# Designing a minibinder against a *Roseimicrobium* acetyltransferase

Our target is an N-acetylglutamate synthase-like GNAT family acetyltransferase from *Roseimicrobium*.

Target sequence: MSLLESISSHLTACTIREYTAEDLPACLAIYHSNEGVYYPAGHVEKFTDFLERGTSYFLVVEHESEIVGCGGLELSGDGPWAWLACGMIHKDRQKKGLGTTLLAARLSLLEPEGRPVLVRVRTGTTAAAFYDRFGFTLHSVAQNQYGPGEHGGNLELLIRPEEVDALRATLVEHEVNLVLNDLPADETVAEQD

Starting binder: PLKEATVLDMRISEDGDYTIVDIITDAGNRFRIRIERKDDSDESREDFQRQLYSAMADILAGE

Every structure and outcome here comes from computation, with no affinity measured.

## Ala5Phe + Arg50His

Our first variant, Ala5Phe + Arg50His, ranks far lower than the starting design, which remains the parent. In that parent, Ala5 sits on the binder's first strand and pairs backbone to backbone with target Val141, while helical Arg50 rests against target Thr125. The variant has no reliably predicted binding mode, so we cannot tell which replacement is responsible.

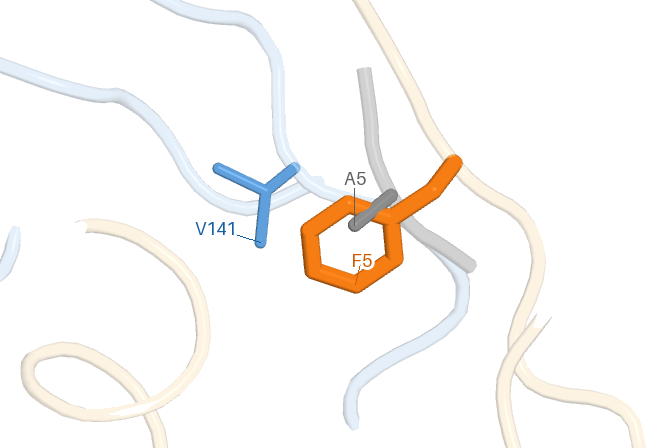
Ala5Phe beside target Val141, with the old side chain in gray, the new in orange and target residues in blue. Here and below, any dashes link polar atoms that lie close in one sampled model; the discussion ignores those that don't recur across predictions.

## Glu4Arg + Asp42Asn

Glu4Arg + Asp42Asn is predicted to be strongly deleterious, and we discard it. The binder's Glu4 hydrogen-bonds to target Ser140 and Asn154, and its Asp42 forms a salt bridge with target Lys95. Reversing one charge and removing the other could disrupt both sites, but the modelled complex is too uncertain to show this.

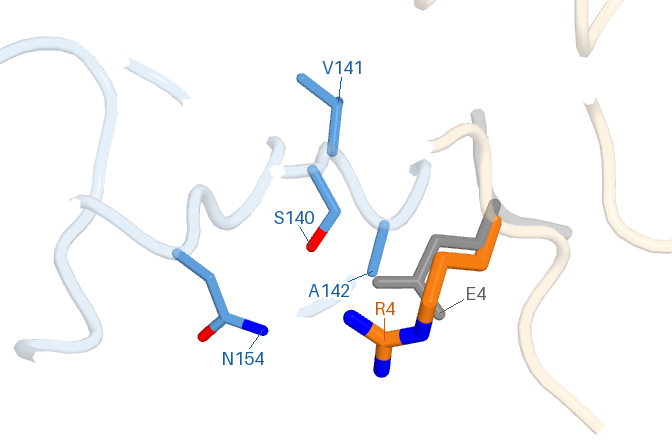
Glu4Arg near target Ser140, Ala142 and Asn154.

## Gln49Tyr + Tyr53Phe

The calculation favors Gln49Tyr + Tyr53Phe, which becomes the parent. Both positions lie on the binder's helix. Like the glutamine before it, Tyr49 covers target Thr125, Ala128 and Ala129, but it also touches and hydrogen-bonds to Asp132. Small alanines plausibly leave a good surface for a flat ring.

Phe53 gives up the tyrosine's hydrogen bond to the backbone of target Thr123 and its contact with Ala128. It stays nestled among Gly124, Thr125, Leu138, Val141 and His151 through Gly153. The binder's Met10 also picks up target Leu138. We cannot divide the credit between the replacements.

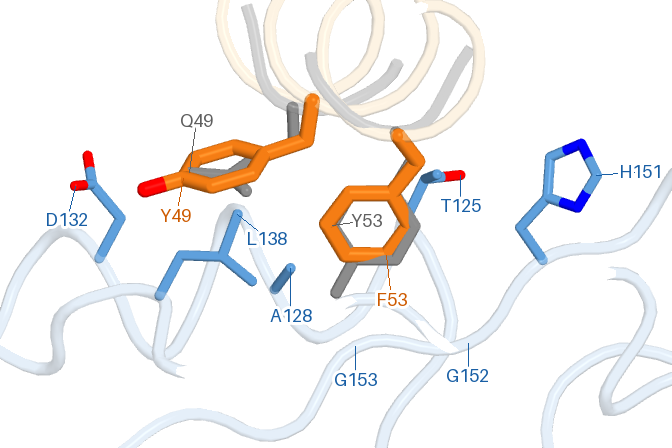
Gln49Tyr + Tyr53Phe among target Thr125, Ala128, Asp132, Leu138 and His151.

## Asp42Ala + Ala57Phe

Asp42Ala + Ala57Phe ranks far lower, yields no dependable complex and is dropped. Alanine cannot make the salt bridges that the parent's Asp42 forms with target Lys95 and Arg133. Further along the helix, Ala57 already touches target His151, so a phenyl ring may not fit. Either change could explain the result.

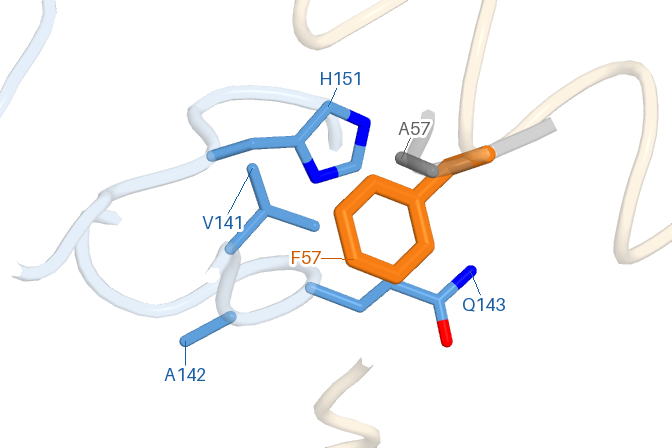
Ala57Phe near target Val141, Gln143 and His151.

## Leu2Pro

Leu2Pro is predicted to be strongly beneficial, and we carry it forward. In the binder's N-terminal loop, Leu2 lies against target Gln145, whereas proline only grazes Ala142 and Gln143. The binder also loses the contacts of Met10, Asp42 and Arg50 with target Leu138, Arg133 and Thr125, respectively. So contacts do not explain the gain. Perhaps proline's restricted backbone steadies the approach to the first strand.

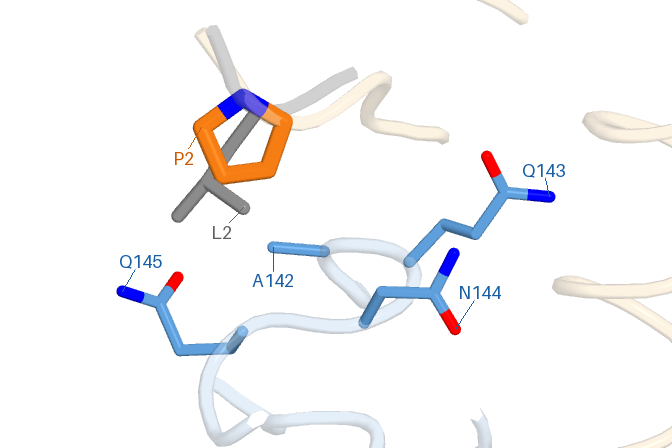
Leu2Pro alongside target Ala142 through Gln145.

## Met56Ile + Ala57Gly

Met56Ile + Ala57Gly ranks higher and takes over as the parent. Ile56 keeps methionine's contact with target Val141, using a less flexible hydrophobic side chain. Gly57 retains the backbone hydrogen bond to target Gln143 but no longer touches His151, and the binder's Lys3 gains packing against Gln143. A more compact helix surface may settle better here, although neither replacement is tested alone.

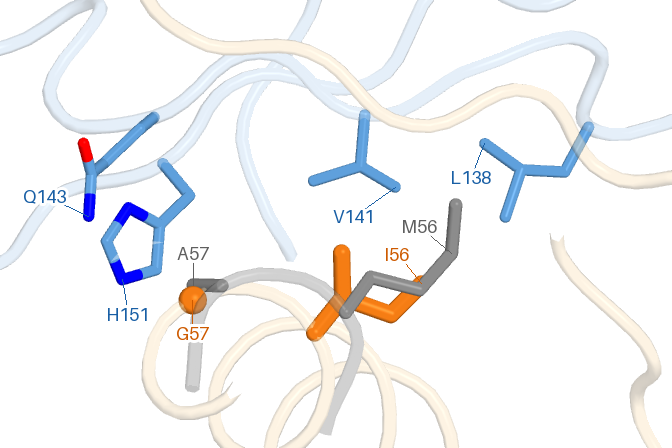
Met56Ile + Ala57Gly facing target Val141, Gln143 and His151.

## Phe53Tyr + Ala61Pro

Phe53Tyr + Ala61Pro is computed to be unfavorable, so the parent stays. The restored tyrosine hydrogen-bonds to target Thr123 and the backbone of Gly153, but loses contact with Leu138. Pro61 makes a backbone hydrogen bond to target Gln143, which alanine only brushes. Notice that extra hydrogen bonds do not guarantee a better rank. Burying a hydroxyl has a cost, and proline may strain the end of the helix.

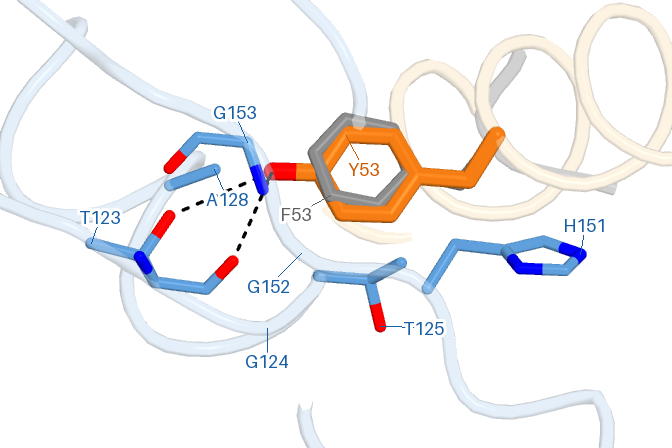
Phe53Tyr near target Thr123, Gly124, His151 and Gly153.

## Ala5Leu + Tyr49Phe

The calculation strongly disfavors Ala5Leu + Tyr49Phe, and we leave it behind. Leu5 preserves the backbone pairing with target Val141, and Phe49 touches the same target residues as tyrosine, whose hydrogen bond to Asp132 is already absent in this parent. Elsewhere, the binder's Phe53 loses target Val141, Lys3 loses its packing on target Gln143, and Asp58 gains a hydrogen bond to target His151. The binder may be shifting, but the cause is unclear.

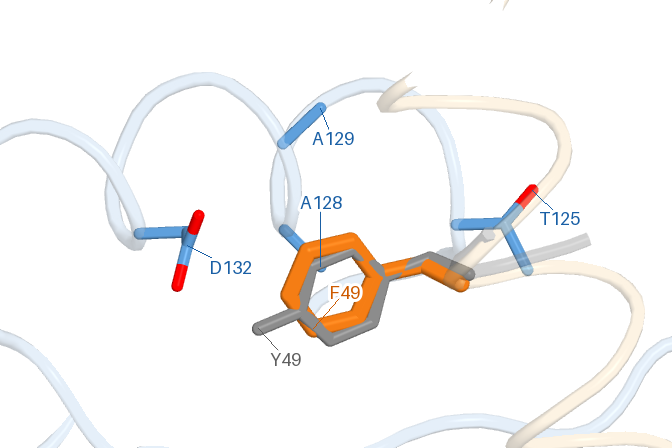
Tyr49Phe over target Thr125, Ala128, Ala129 and Asp132.

## Met10Pro + Tyr49Glu

Met10Pro + Tyr49Glu ranks far below the parent and is set aside. Glu49 loses the ring's contact with target Thr125 and puts a negative charge near target Asp132, a likely source of repulsion. Pro10 gives up methionine's faint contact with target Leu138 and, lacking a backbone NH, may also disturb the binder's strand.

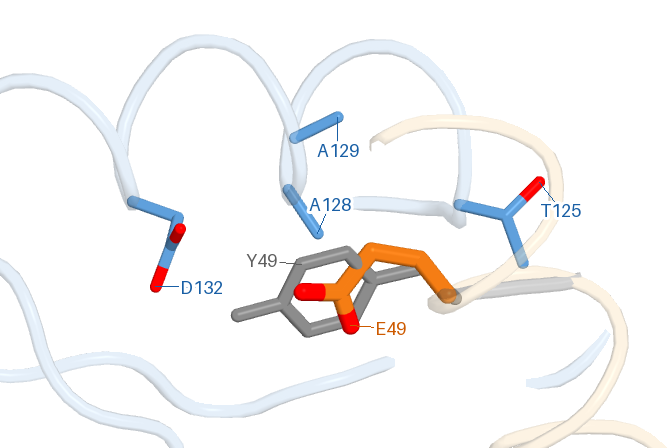
Tyr49Glu near target Thr125, Ala128, Ala129 and Asp132.

## Lys3Pro

Lys3Pro is predicted to be strongly deleterious, so we keep lysine. Proline at this loop position still packs against target Gln143 and keeps the backbone hydrogen bond, so local contacts offer no explanation. Farther off, the binder's Phe53 loses target Val141, and its Glu46 moves from target Ala129 to Thr126. Stiffening the chain here may shift how the whole binder sits.

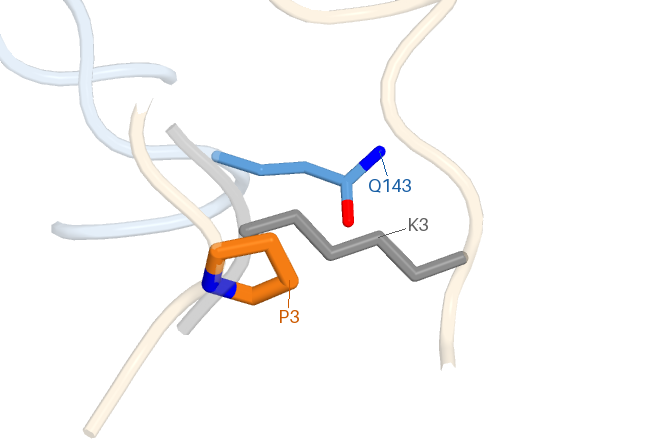
Lys3Pro beside target Gln143.

## Lys3Leu + Ala5Ser

Lys3Leu + Ala5Ser is computed to be highly unfavorable and is not kept. The parent's Lys3 and Ala5 pair with the backbones of target Gln143 and Val141. Leucine and serine could in principle do the same, yet the variant cannot be placed on the target with confidence, leaving the reason open.

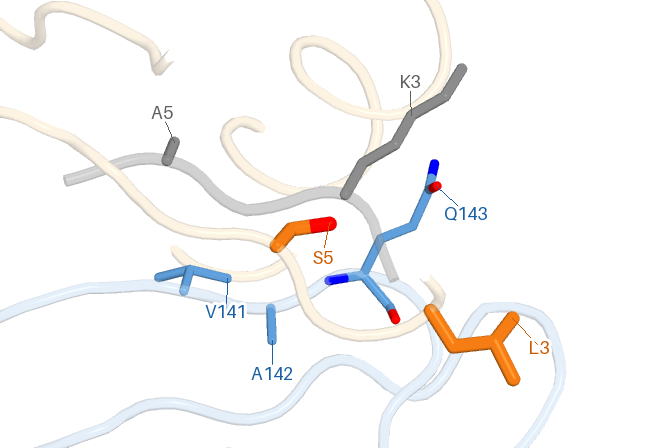
Lys3Leu + Ala5Ser, laid onto the parent's pose, near target Val141, Ala142 and Gln143.

## Tyr49Met + Phe53Leu

Tyr49Met + Phe53Leu ranks lower, and both rings stay. Met49 no longer reaches target Thr125. Leu53 holds on to target Thr125, Leu138 and Val141 but loses Gly124 and the stretch from His151 to Gly153. Both new side chains are hydrophobic, which suggests that this surface also calls for aromatic size and shape.

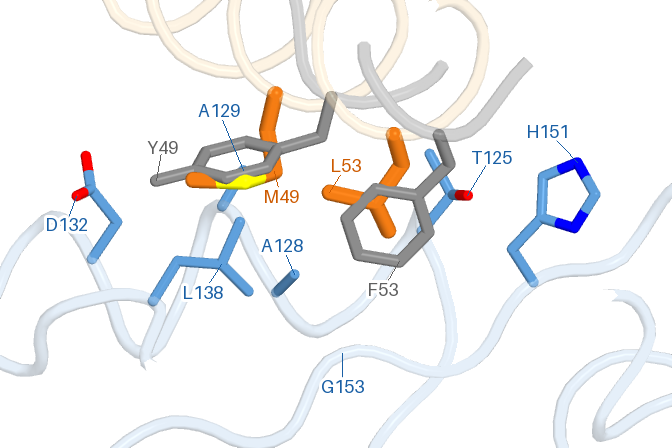
Tyr49Met + Phe53Leu among target Thr125, Ala128, Asp132, Leu138 and His151.

## Asp17Lys

Asp17Lys is predicted to be neutral, and the parent is unchanged. Neither side chain in this binder loop makes lasting contact with the target, which probably explains why even a charge reversal matters so little.

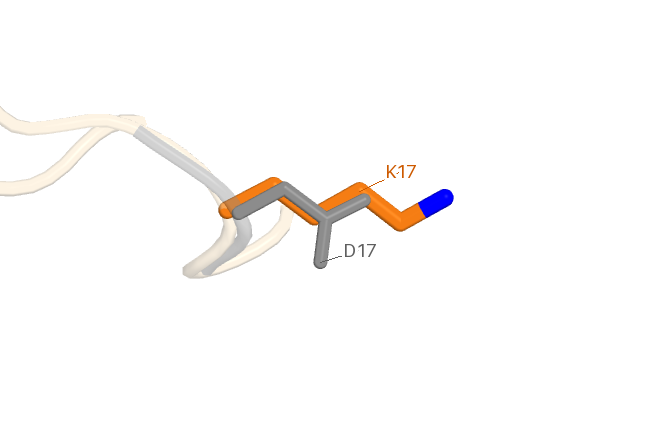
Asp17Lys, with no target residue close enough to be drawn.

## Glu4Leu + Gly57Thr

Glu4Leu + Gly57Thr is disfavored by the calculation, and we pass over it. Leu4 still lies against target Ser140 and Ala142 but cannot make glutamate's hydrogen bonds to Ser140 and Asn154. Thr57 gains contact with target His151 while the binder's Phe53 loses it. Lost polar contacts, crowding near the histidine, or both may be responsible.

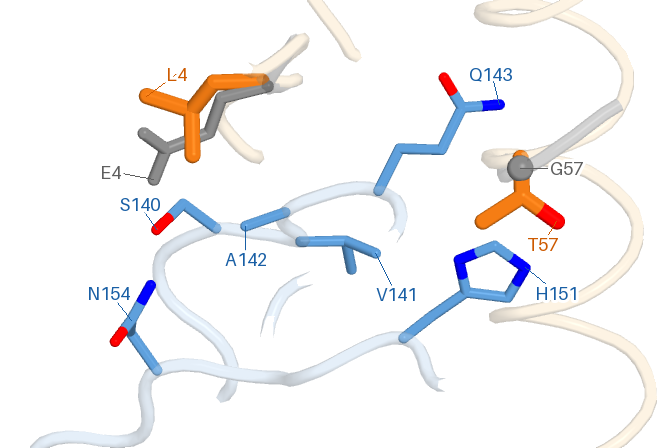
Glu4Leu + Gly57Thr near target Ser140, Ala142, His151 and Asn154.

## Arg50Tyr + Ile56Tyr

Arg50Tyr + Ile56Tyr ranks much lower and is rejected. Tyr50 scarcely reaches target Thr125, where the parent's arginine rests. Tyr56 extends beyond target Val141 to Ala142 and His151, yet the wider contact does not rescue the pair. Its ring may be too bulky for this site.

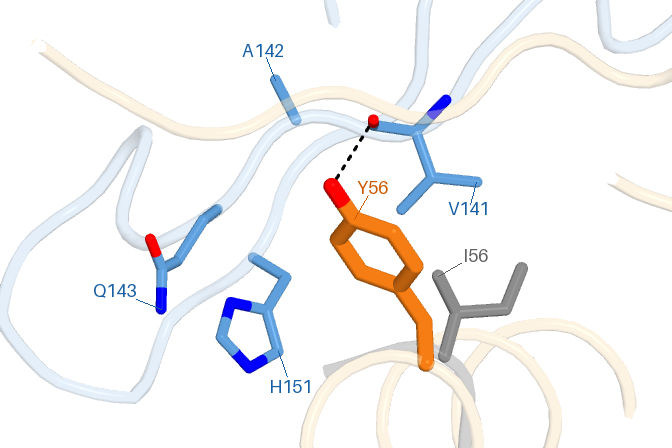
Ile56Tyr near target Val141, Ala142 and His151.

## Leu60Phe

Leu60Phe is computed to be neutral, so we retain leucine. Late in the binder's helix, phenylalanine keeps the contact with target Gln143 and adds Val141. The binder's Lys3 gains a backbone hydrogen bond to Gln143, while its Phe53 loses target Gly124. These changes may simply offset each other.

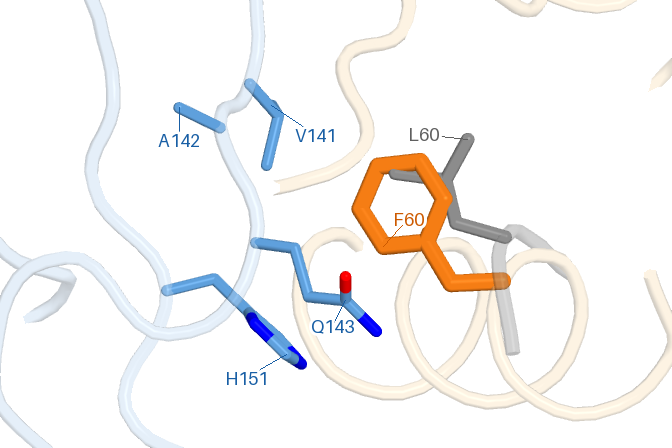
Leu60Phe near target Val141 and Gln143.

## The resulting design

The best design carries Leu2Pro + Gln49Tyr + Tyr53Phe + Met56Ile + Ala57Gly. It ranks far higher than the start, and its interface is predicted with confidence.

Final binder: PPKEATVLDMRISEDGDYTIVDIITDAGNRFRIRIERKDDSDESREDFYRQLFSAIGDILAGE

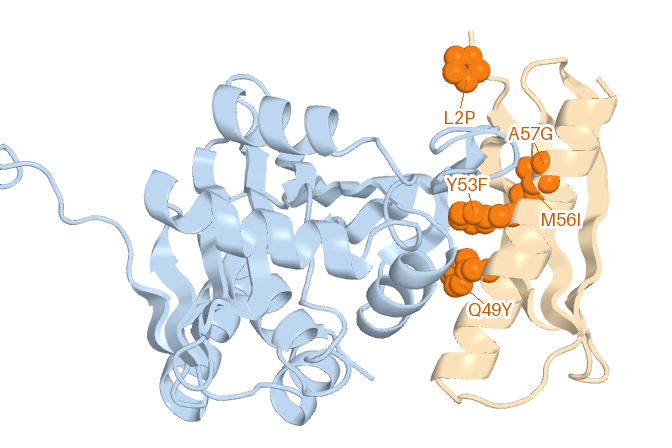
The final complex, with the target in pale blue, the binder in pale orange and side chains that differ from the start as orange spheres.

## What this target wants

The predictions favor a binder that presents a strand and a helix together. Binder Lys3, Ala5 and Val7 pair through their backbones with target Gln143, Val141 and His139, while Glu4 supplies a carboxylate for target Ser140 and Asn154. Proline is favored at binder position 2 and disfavored at position 3.

On the helix, the calculations favor aromatic rings: Tyr49 over target Ala128 and Ala129, and Phe53 between target Gly124, Leu138, Val141 and His151. Compact Ile56 and tiny Gly57 follow, and position 60 accepts leucine or phenylalanine. Binder Asp42 and Arg45 provide complementary charges for target Lys95 and Asp132, with Arg50 resting on target Thr125.

The predictions argue against negative charge at binder position 49, bulk at 56 or 57, replacing Ala5 or Arg50, and removing the acids at 4 and 42. These warnings all come from paired replacements, so each remains an inference about the individual position.